Minibinder variants against nuclear transport factor 2

Target, nuclear transport factor 2 from saccharomyceta: MADFNAIAQQFVQFYYQTFDGNRAGLAGLYRDQSMLTFETSSVQGVTAITEKLSTLPFQKVQHQIATFDAQPSSGDGIVVLVTGALLVDEEQKPMNYTQCFKLQPDGAGSYFVLNDVFRLIYSAQ

Starting binder: SLSPETLSFKAMVERMVRRARKKGSEDGVIQAYEMLMSFLRHRGEYRYAEAIREEMEEVLEEMQ

Co-folded model of the target and the binder:
Amino acid sequence: MADFNAIAQQFVQFYYQTFDGNRAGLAGLYRDQSMLTFETSSVQGVTAITEKLSTLPFQKVQHQIATFDAQPSSGDGIVVLVTGALLVDEEQKPMNYTQCFKLQPDGAGSYFVLNDVFRLIYSAQ
Amino acid sequence: SLSPETLSFKAMVERMVRRARKKGSEDGVIQAYEMLMSFLRHRGEYRYAEAIREEMEEVLEEMQ
């Protein structure tokens, strides 16, 4: 209970700090079996995921977390759901987002990202 | 006529497209336009989203 929450909170803090600072540094969090969906595009494996992140059309980005949820899941994993706001480049208006992670034990006392699903959220009006 | 929110979002995406074109990044162009198309579809602007898809194809063709 508290263990999986603390793990997930530390993960999300590290993930966004690294994403916002130098997202190439995220490569070590993924494995060949990892899958990333960013908006309409899905890729699998460390090489494809790293390339996808490097080609995102953001020069500057800052993630702000509004809500955070974590639950224990299969394989001693952790499911994590984040909602928040994303500031991109020189834009004054943030874009809302949601992101879901499945964290899996790596066998060495830490976790890797098995699944990563990101969506921007838009007003219907 | 387009809402101020739509015009603002479109302007943001156009800046992203210009930067991606300057880098020669077709993937960056596609991702930027897909953001705009998703935005428009969520607002029910399906005809405009299709026009944006056509614009994207023209830009990608120009980059070849």

All structures and binding outcomes here are computational predictions, and none has been measured.

1. When R15M is introduced into the starting binder, the first template, the predicted complex is far weaker. Binder Arg15, on helix 1, forms a salt bridge with target Glu91 that uncharged methionine cannot make. The variant cannot be placed reliably on the target, so the lost charge pair is only the likely cause. Arg15 stays.

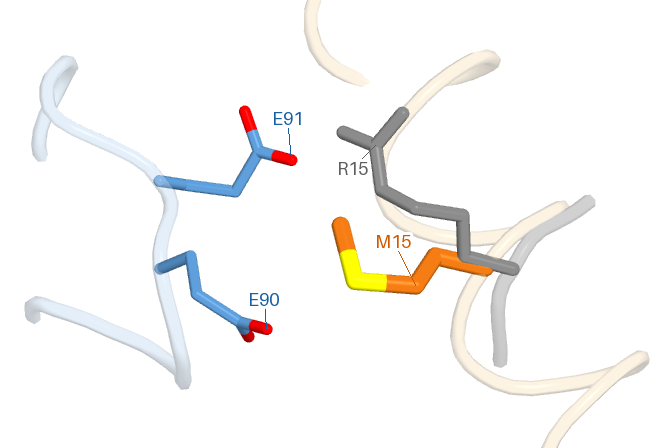
R15M beside target Glu90 and Glu91, with the old side chain gray, the new one orange and target residues blue. Each close-up shows one of several predicted models, with close polar atoms joined by dashes; the description keeps to bonds found in a majority of the models.

2. It would seem that F9D leaves predicted affinity lower. Binder Phe9, on helix 1, rests against target Met95 and Tyr122. The variant's binding geometry is uncertain, but a short, charged aspartate is probably a poor match for this largely nonpolar patch. The mutation is dropped.

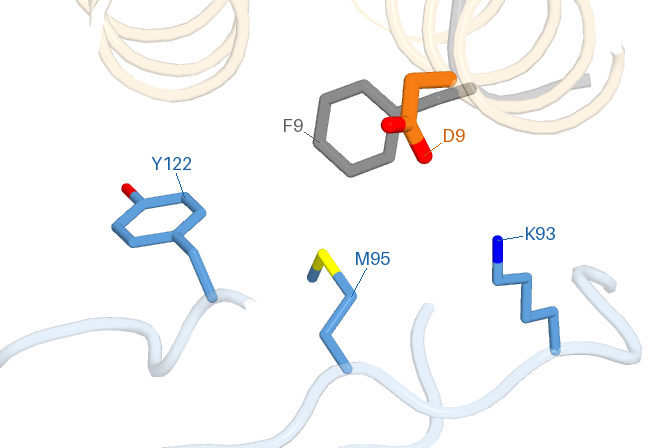
F9D with target Lys93, Met95 and Tyr122.

3. Next to the template, the A32S variant is predicted to bind about equally well. Binder Ala32, on helix 2, sits against target Pro57, which serine only grazes. Binder Gln31 also loses its hydrogen bond and packing with target Lys52. These losses carry no clear cost, and the template is unchanged.

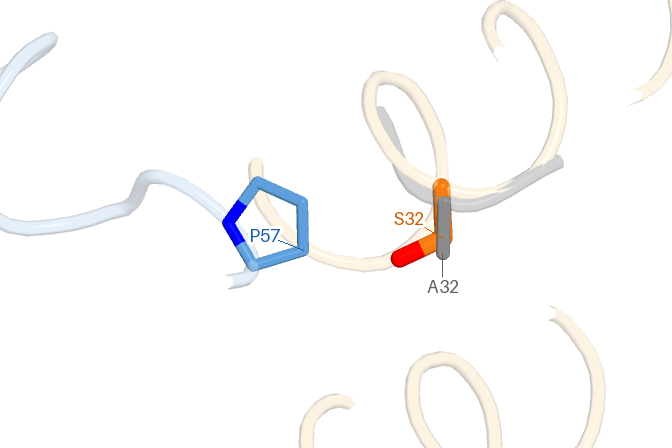
A32S next to target Pro57.

4. For variant S38M, the computed verdict is neutral for binding. Binder Ser38, on helix 2, lies just within reach of target Glu39, Arg119 and Tyr122. The longer methionine packs against Tyr122, while binder Arg43 loses its hydrogen bond to the backbone of target Gln125. Gain and loss may cancel, and the mutation is not kept.

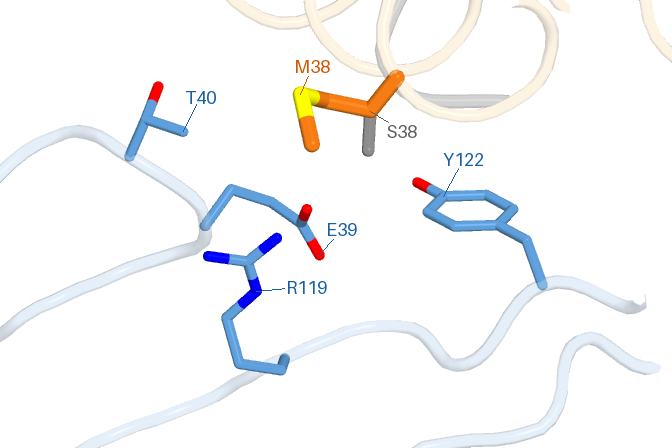
S38M among target Glu39, Thr40, Arg119 and Tyr122.

5. Swapped into the template, R15H/S38L severely impairs predicted binding. Histidine is shorter than arginine and mostly uncharged, so it is unlikely to preserve the salt bridge to target Glu91. Leucine puts a nonpolar group near target Glu39 and Arg119. There is no dependable model of this complex, though the result echoes R15M. Both mutations are dropped.

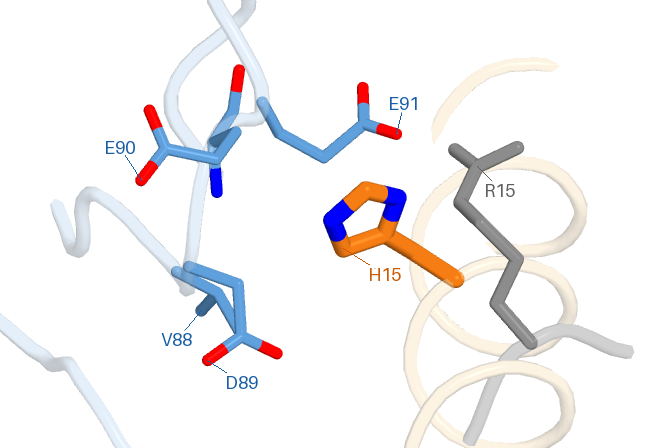
R15H with target Val88, Asp89, Glu90 and Glu91.

6. When G28Y/M35I is introduced, the modelled complex is weaker. On helix 2, binder Gly28 skims target Thr55 and Pro57, and binder Met35 nestles against target Phe58, Met95 and Leu120. Tyrosine may be too bulky, or branched isoleucine may fit less well than flexible methionine. The variant's placement is too uncertain to tell, and the template stands.

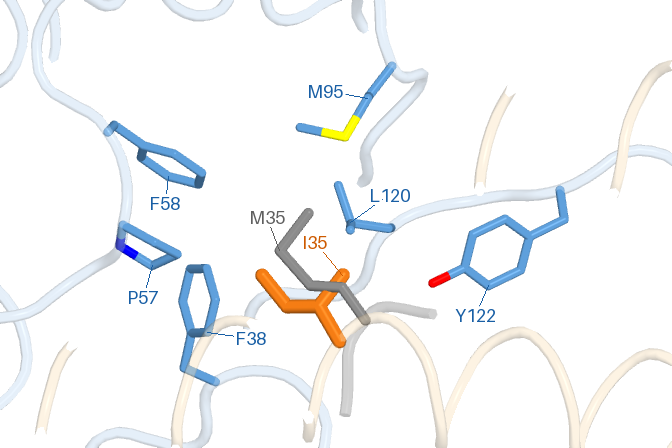
M35I with target Phe58, Met95, Leu120 and their neighbours.

7. D27K/S38N appears to leave predicted affinity higher. Binder Asp27, on helix 2, leans on target Thr55; lysine keeps that contact and adds packing and a salt bridge with target Glu51. Binder Asn38 hydrogen-bonds to target Glu39, which serine hardly reaches. Elsewhere, binder Met16 gains contact with target Val88, while binder Glu5 loses its salt bridge to target Lys93 and binder Glu34 its hydrogen bond to target Thr40. Both mutations complement an acidic target residue, so either could drive the gain. This variant becomes the template.

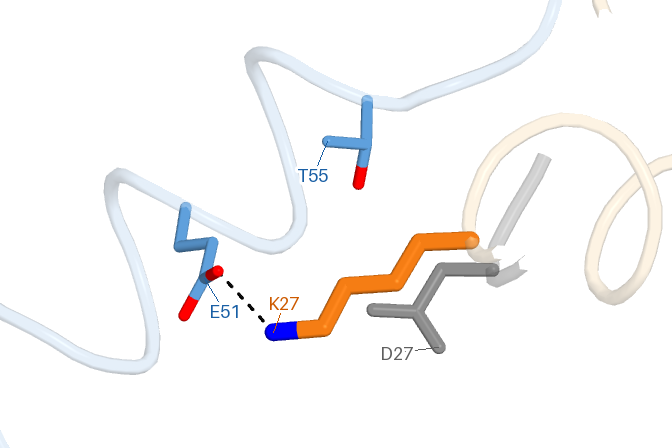
D27K beside target Glu51 and Thr55.

8. Compared with the new template, the N38D variant is expected to bind worse. Aspartate gains a salt bridge with target Arg119 and packing with target Thr40, but the hydrogen bond to target Glu39 gives way to two negative charges close together. Binder Met16 and Gln31 also lose contact with target Val88 and Pro57, respectively. Repulsion plausibly outweighs the new bridge, and Asn38 stays.

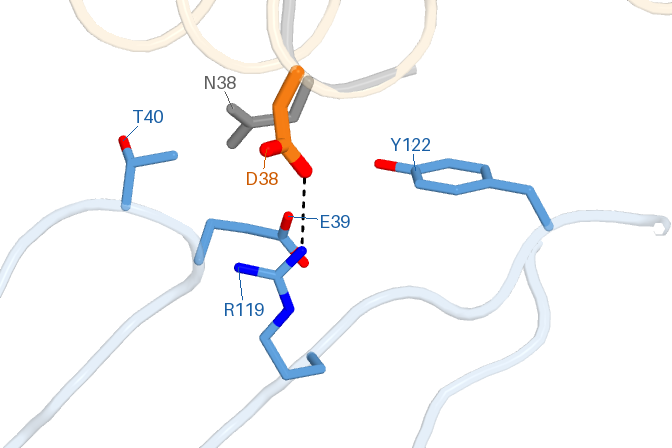
N38D among target Glu39, Thr40, Arg119 and Tyr122.

9. For variant K27E/Q31E, the predicted verdict is destabilizing for binding. Binder Glu27 still touches target Thr55 but gives up lysine's pairing with target Glu51. Binder Glu31 forms a salt bridge with target Lys52, yet lacks glutamine's contact with target Leu56 and its hydrogen bond to the Thr55 backbone. Binder Lys23 picks up target Gln59, and binder Phe9 leaves target Met95. The cost cannot be assigned to one mutation, and neither is kept.

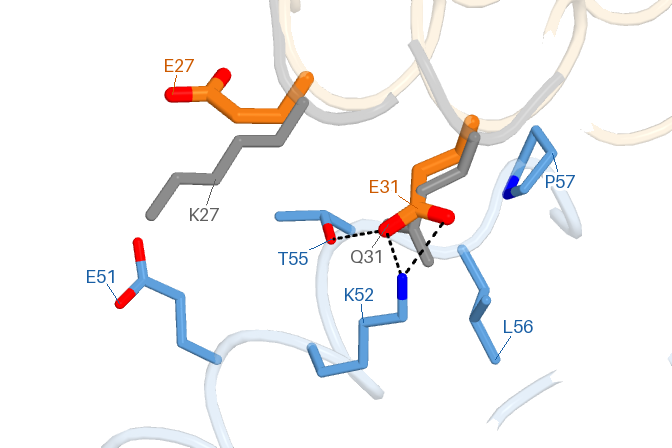
K27E/Q31E with target Glu51, Lys52, Thr55, Leu56 and Pro57.

10. Placed in the template, R19Q does not appreciably alter predicted binding. Binder Arg19, on helix 1, hydrogen-bonds to target Gln59 and forms a salt bridge with target Asp89, whereas glutamine merely brushes both. The contacts do not explain why this costs so little. The template keeps Arg19.

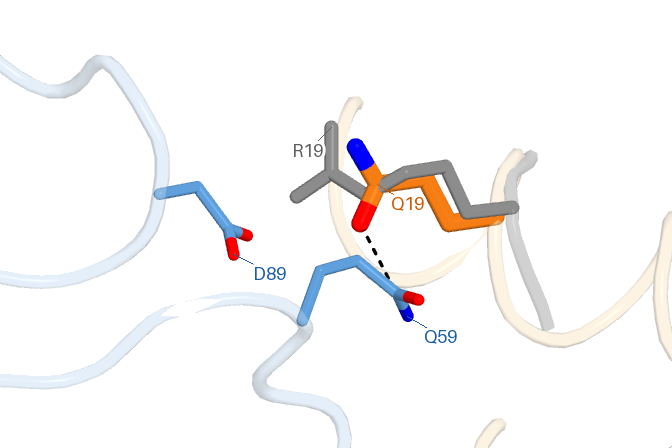
R19Q near target Gln59 and Asp89.

11. When E5L/N38A is introduced, the computed complex is weaker. Binder position 5, on helix 1, scarcely meets target Ser123 as either glutamate or leucine. Alanine at binder position 38 cannot make asparagine's hydrogen bond to target Glu39. That loss is the likelier cause, although it is not tested alone. Both mutations are dropped.

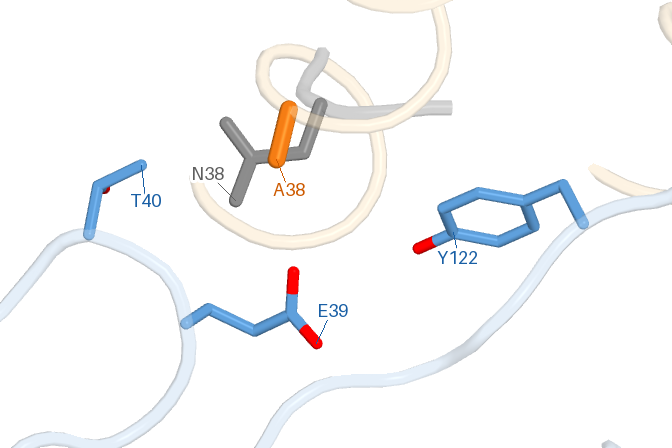
N38A with target Glu39, Thr40 and Tyr122.

12. It would seem that K27E/F39R leaves predicted affinity about where it was. Binder Glu27 again forfeits the bridge to target Glu51, while binder Arg39, on helix 2, lies against target Tyr122 as phenylalanine does. Binder Phe9 gains target Leu120, and binder Arg43 loses its packing with target Gln125. Either the bridge matters little or F39R compensates. The template is unchanged.

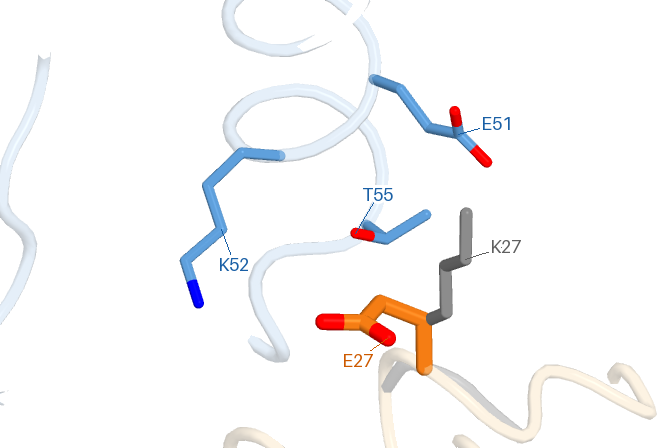
K27E beside target Glu51, Lys52 and Thr55.

13. Next to the template, the M16L/Q31E variant is predicted to bind worse. Binder Met16, on helix 1, reaches target Pro57, Phe58 and Val88; leucine reaches only Pro57. Binder Glu31 again pairs with target Lys52 but loses the bond to the target Thr55 backbone, presumably because a carboxylate has no hydrogen to donate. Binder Arg19 adds a salt bridge to target Glu90, and binder Lys27 loses packing with target Glu51. Either mutation may be responsible, and neither is kept.

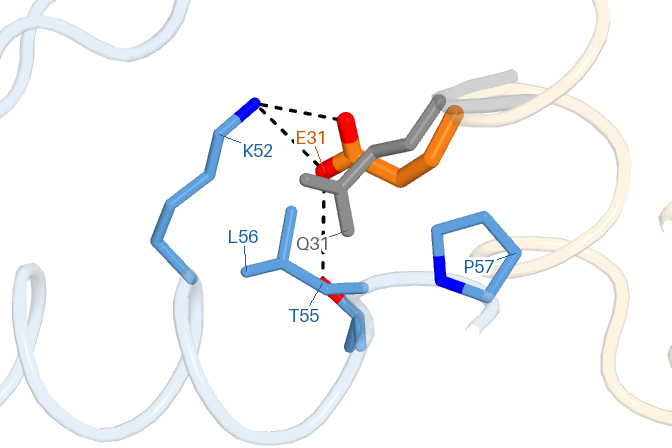
Q31E with target Lys52, Thr55, Leu56 and Pro57.

14. For variant G28S/F39R, the computed verdict is stabilizing for binding. Binder Ser28 hydrogen-bonds to the backbone of target Thr55, which glycine only skims, and binder Arg39 maintains the contact with target Tyr122. New hydrogen bonds join binder Gln31 to the target Lys52 backbone and binder Asn38 to target Thr40. Binder Phe9 trades target Tyr122 for Leu120, and binder Met16 loses target Val88. The richer polar network may explain the gain, though neither mutation is isolated. Both enter the template.

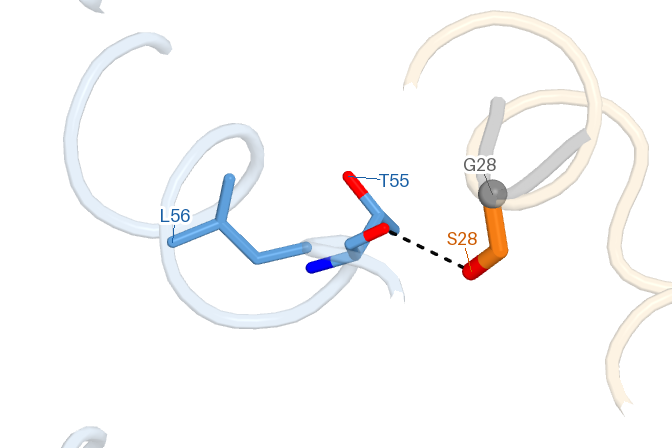
G28S next to target Thr55 and Leu56.

15. Swapped into this template, R15L/Q31Y greatly impairs predicted binding. Leucine cannot form the salt bridge to target Glu91, and a bulky tyrosine is unlikely to reproduce glutamine's hydrogen bonds with target Lys52 and Thr55. No trustworthy arrangement emerges for the variant, so both reasons are inferred. The template stands.

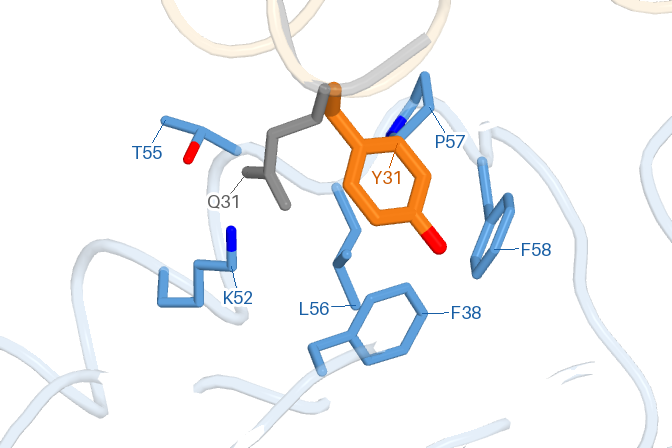
Q31Y, laid onto the template's pose, with target Lys52, Thr55 and nearby residues.

16. When R43Y is introduced, the predicted complex is tighter. In the template, binder Arg43 on helix 2 makes only glancing contact with target Ser123 and Gln125. Tyrosine packs against target Tyr122 and Gln125 and hydrogen-bonds to the Ser123 backbone. A rigid ring with a polar tip seems to suit this end of the target chain better than flexible arginine. The mutation is carried forward.

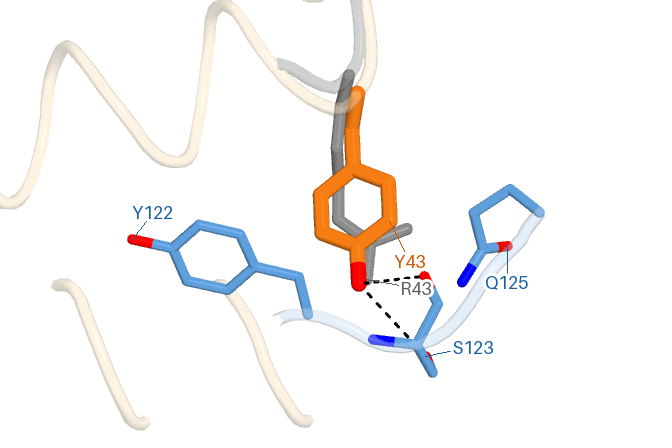
R43Y with target Tyr122, Ser123 and Gln125.

17. M12R/M16W appears to leave predicted affinity roughly unchanged. On helix 1, binder Arg12 retains methionine's contacts with target Glu91 and Met95 and adds a hydrogen bond to the target Lys93 backbone. Binder Trp16 keeps target Pro57 and Phe58 and extends to Val88 and Met95. Binder Met35 gains target Leu120, while binder Gln31 loses target Pro57. The added contacts bring no clear benefit, and the template is retained.

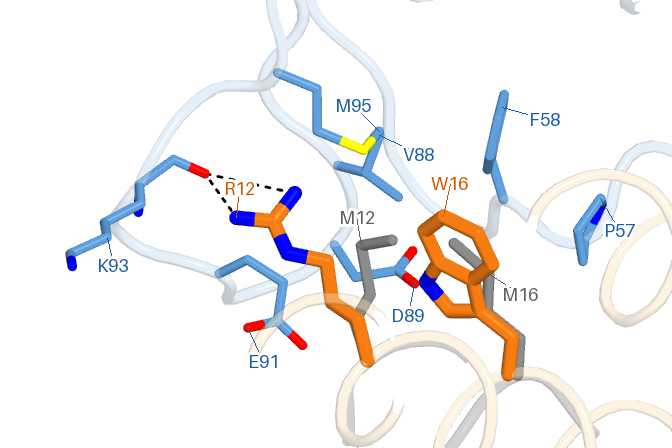
M12R/M16W with target Pro57, Phe58, Val88, Glu91, Lys93 and Met95.

The best design overall is variant 16, which carries D27K/G28S/S38N/F39R/R43Y. Its interface is modelled with confidence, and it is predicted to bind far better than the starting binder.

Final binder: SLSPETLSFKAMVERMVRRARKKGSEKSVIQAYEMLMNRLRHYGEYRYAEAIREEMEEVLEEMQ

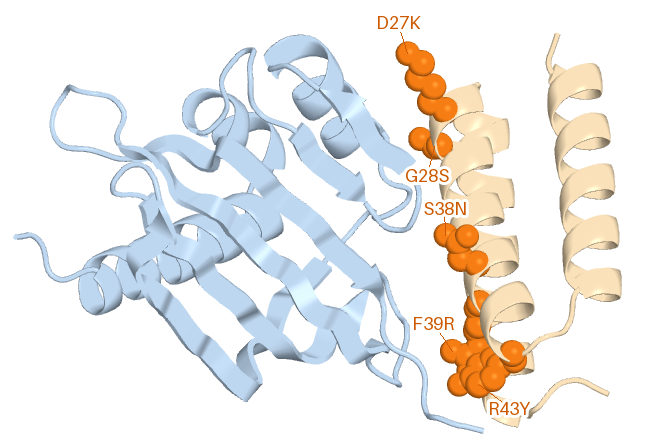
The whole final complex, with the target pale blue, the binder pale orange and side chains that differ from the start as orange spheres.

On binder helix 1, the predictions favor arginine at position 15, opposite target Glu91: every variant that replaces it fares far worse, including the single mutation. They also favor nonpolar coverage of target Pro57, Phe58, Met95 and Leu120, supplied by binder Phe9, Met16 and Met35. Binder positions 19 and 32 tolerate glutamine and serine, respectively.

On helix 2, they favor hydrogen-bond donors: glutamine at 31 for target Lys52 and Thr55, and asparagine at 38 for target Glu39 and Thr40. Tyrosine at 43, against target Tyr122, helps as a single mutation. Binder Lys27, Ser28 and Arg39 belong to the favored set, though each is supported only in combination.

The predictions argue against aspartate at binder positions 9 and 38 and, less directly, against glutamate at 31 and the G28Y/M35I pair. In these models, a new salt bridge does not ensure tighter binding when it comes with a like charge nearby or a lost backbone hydrogen bond.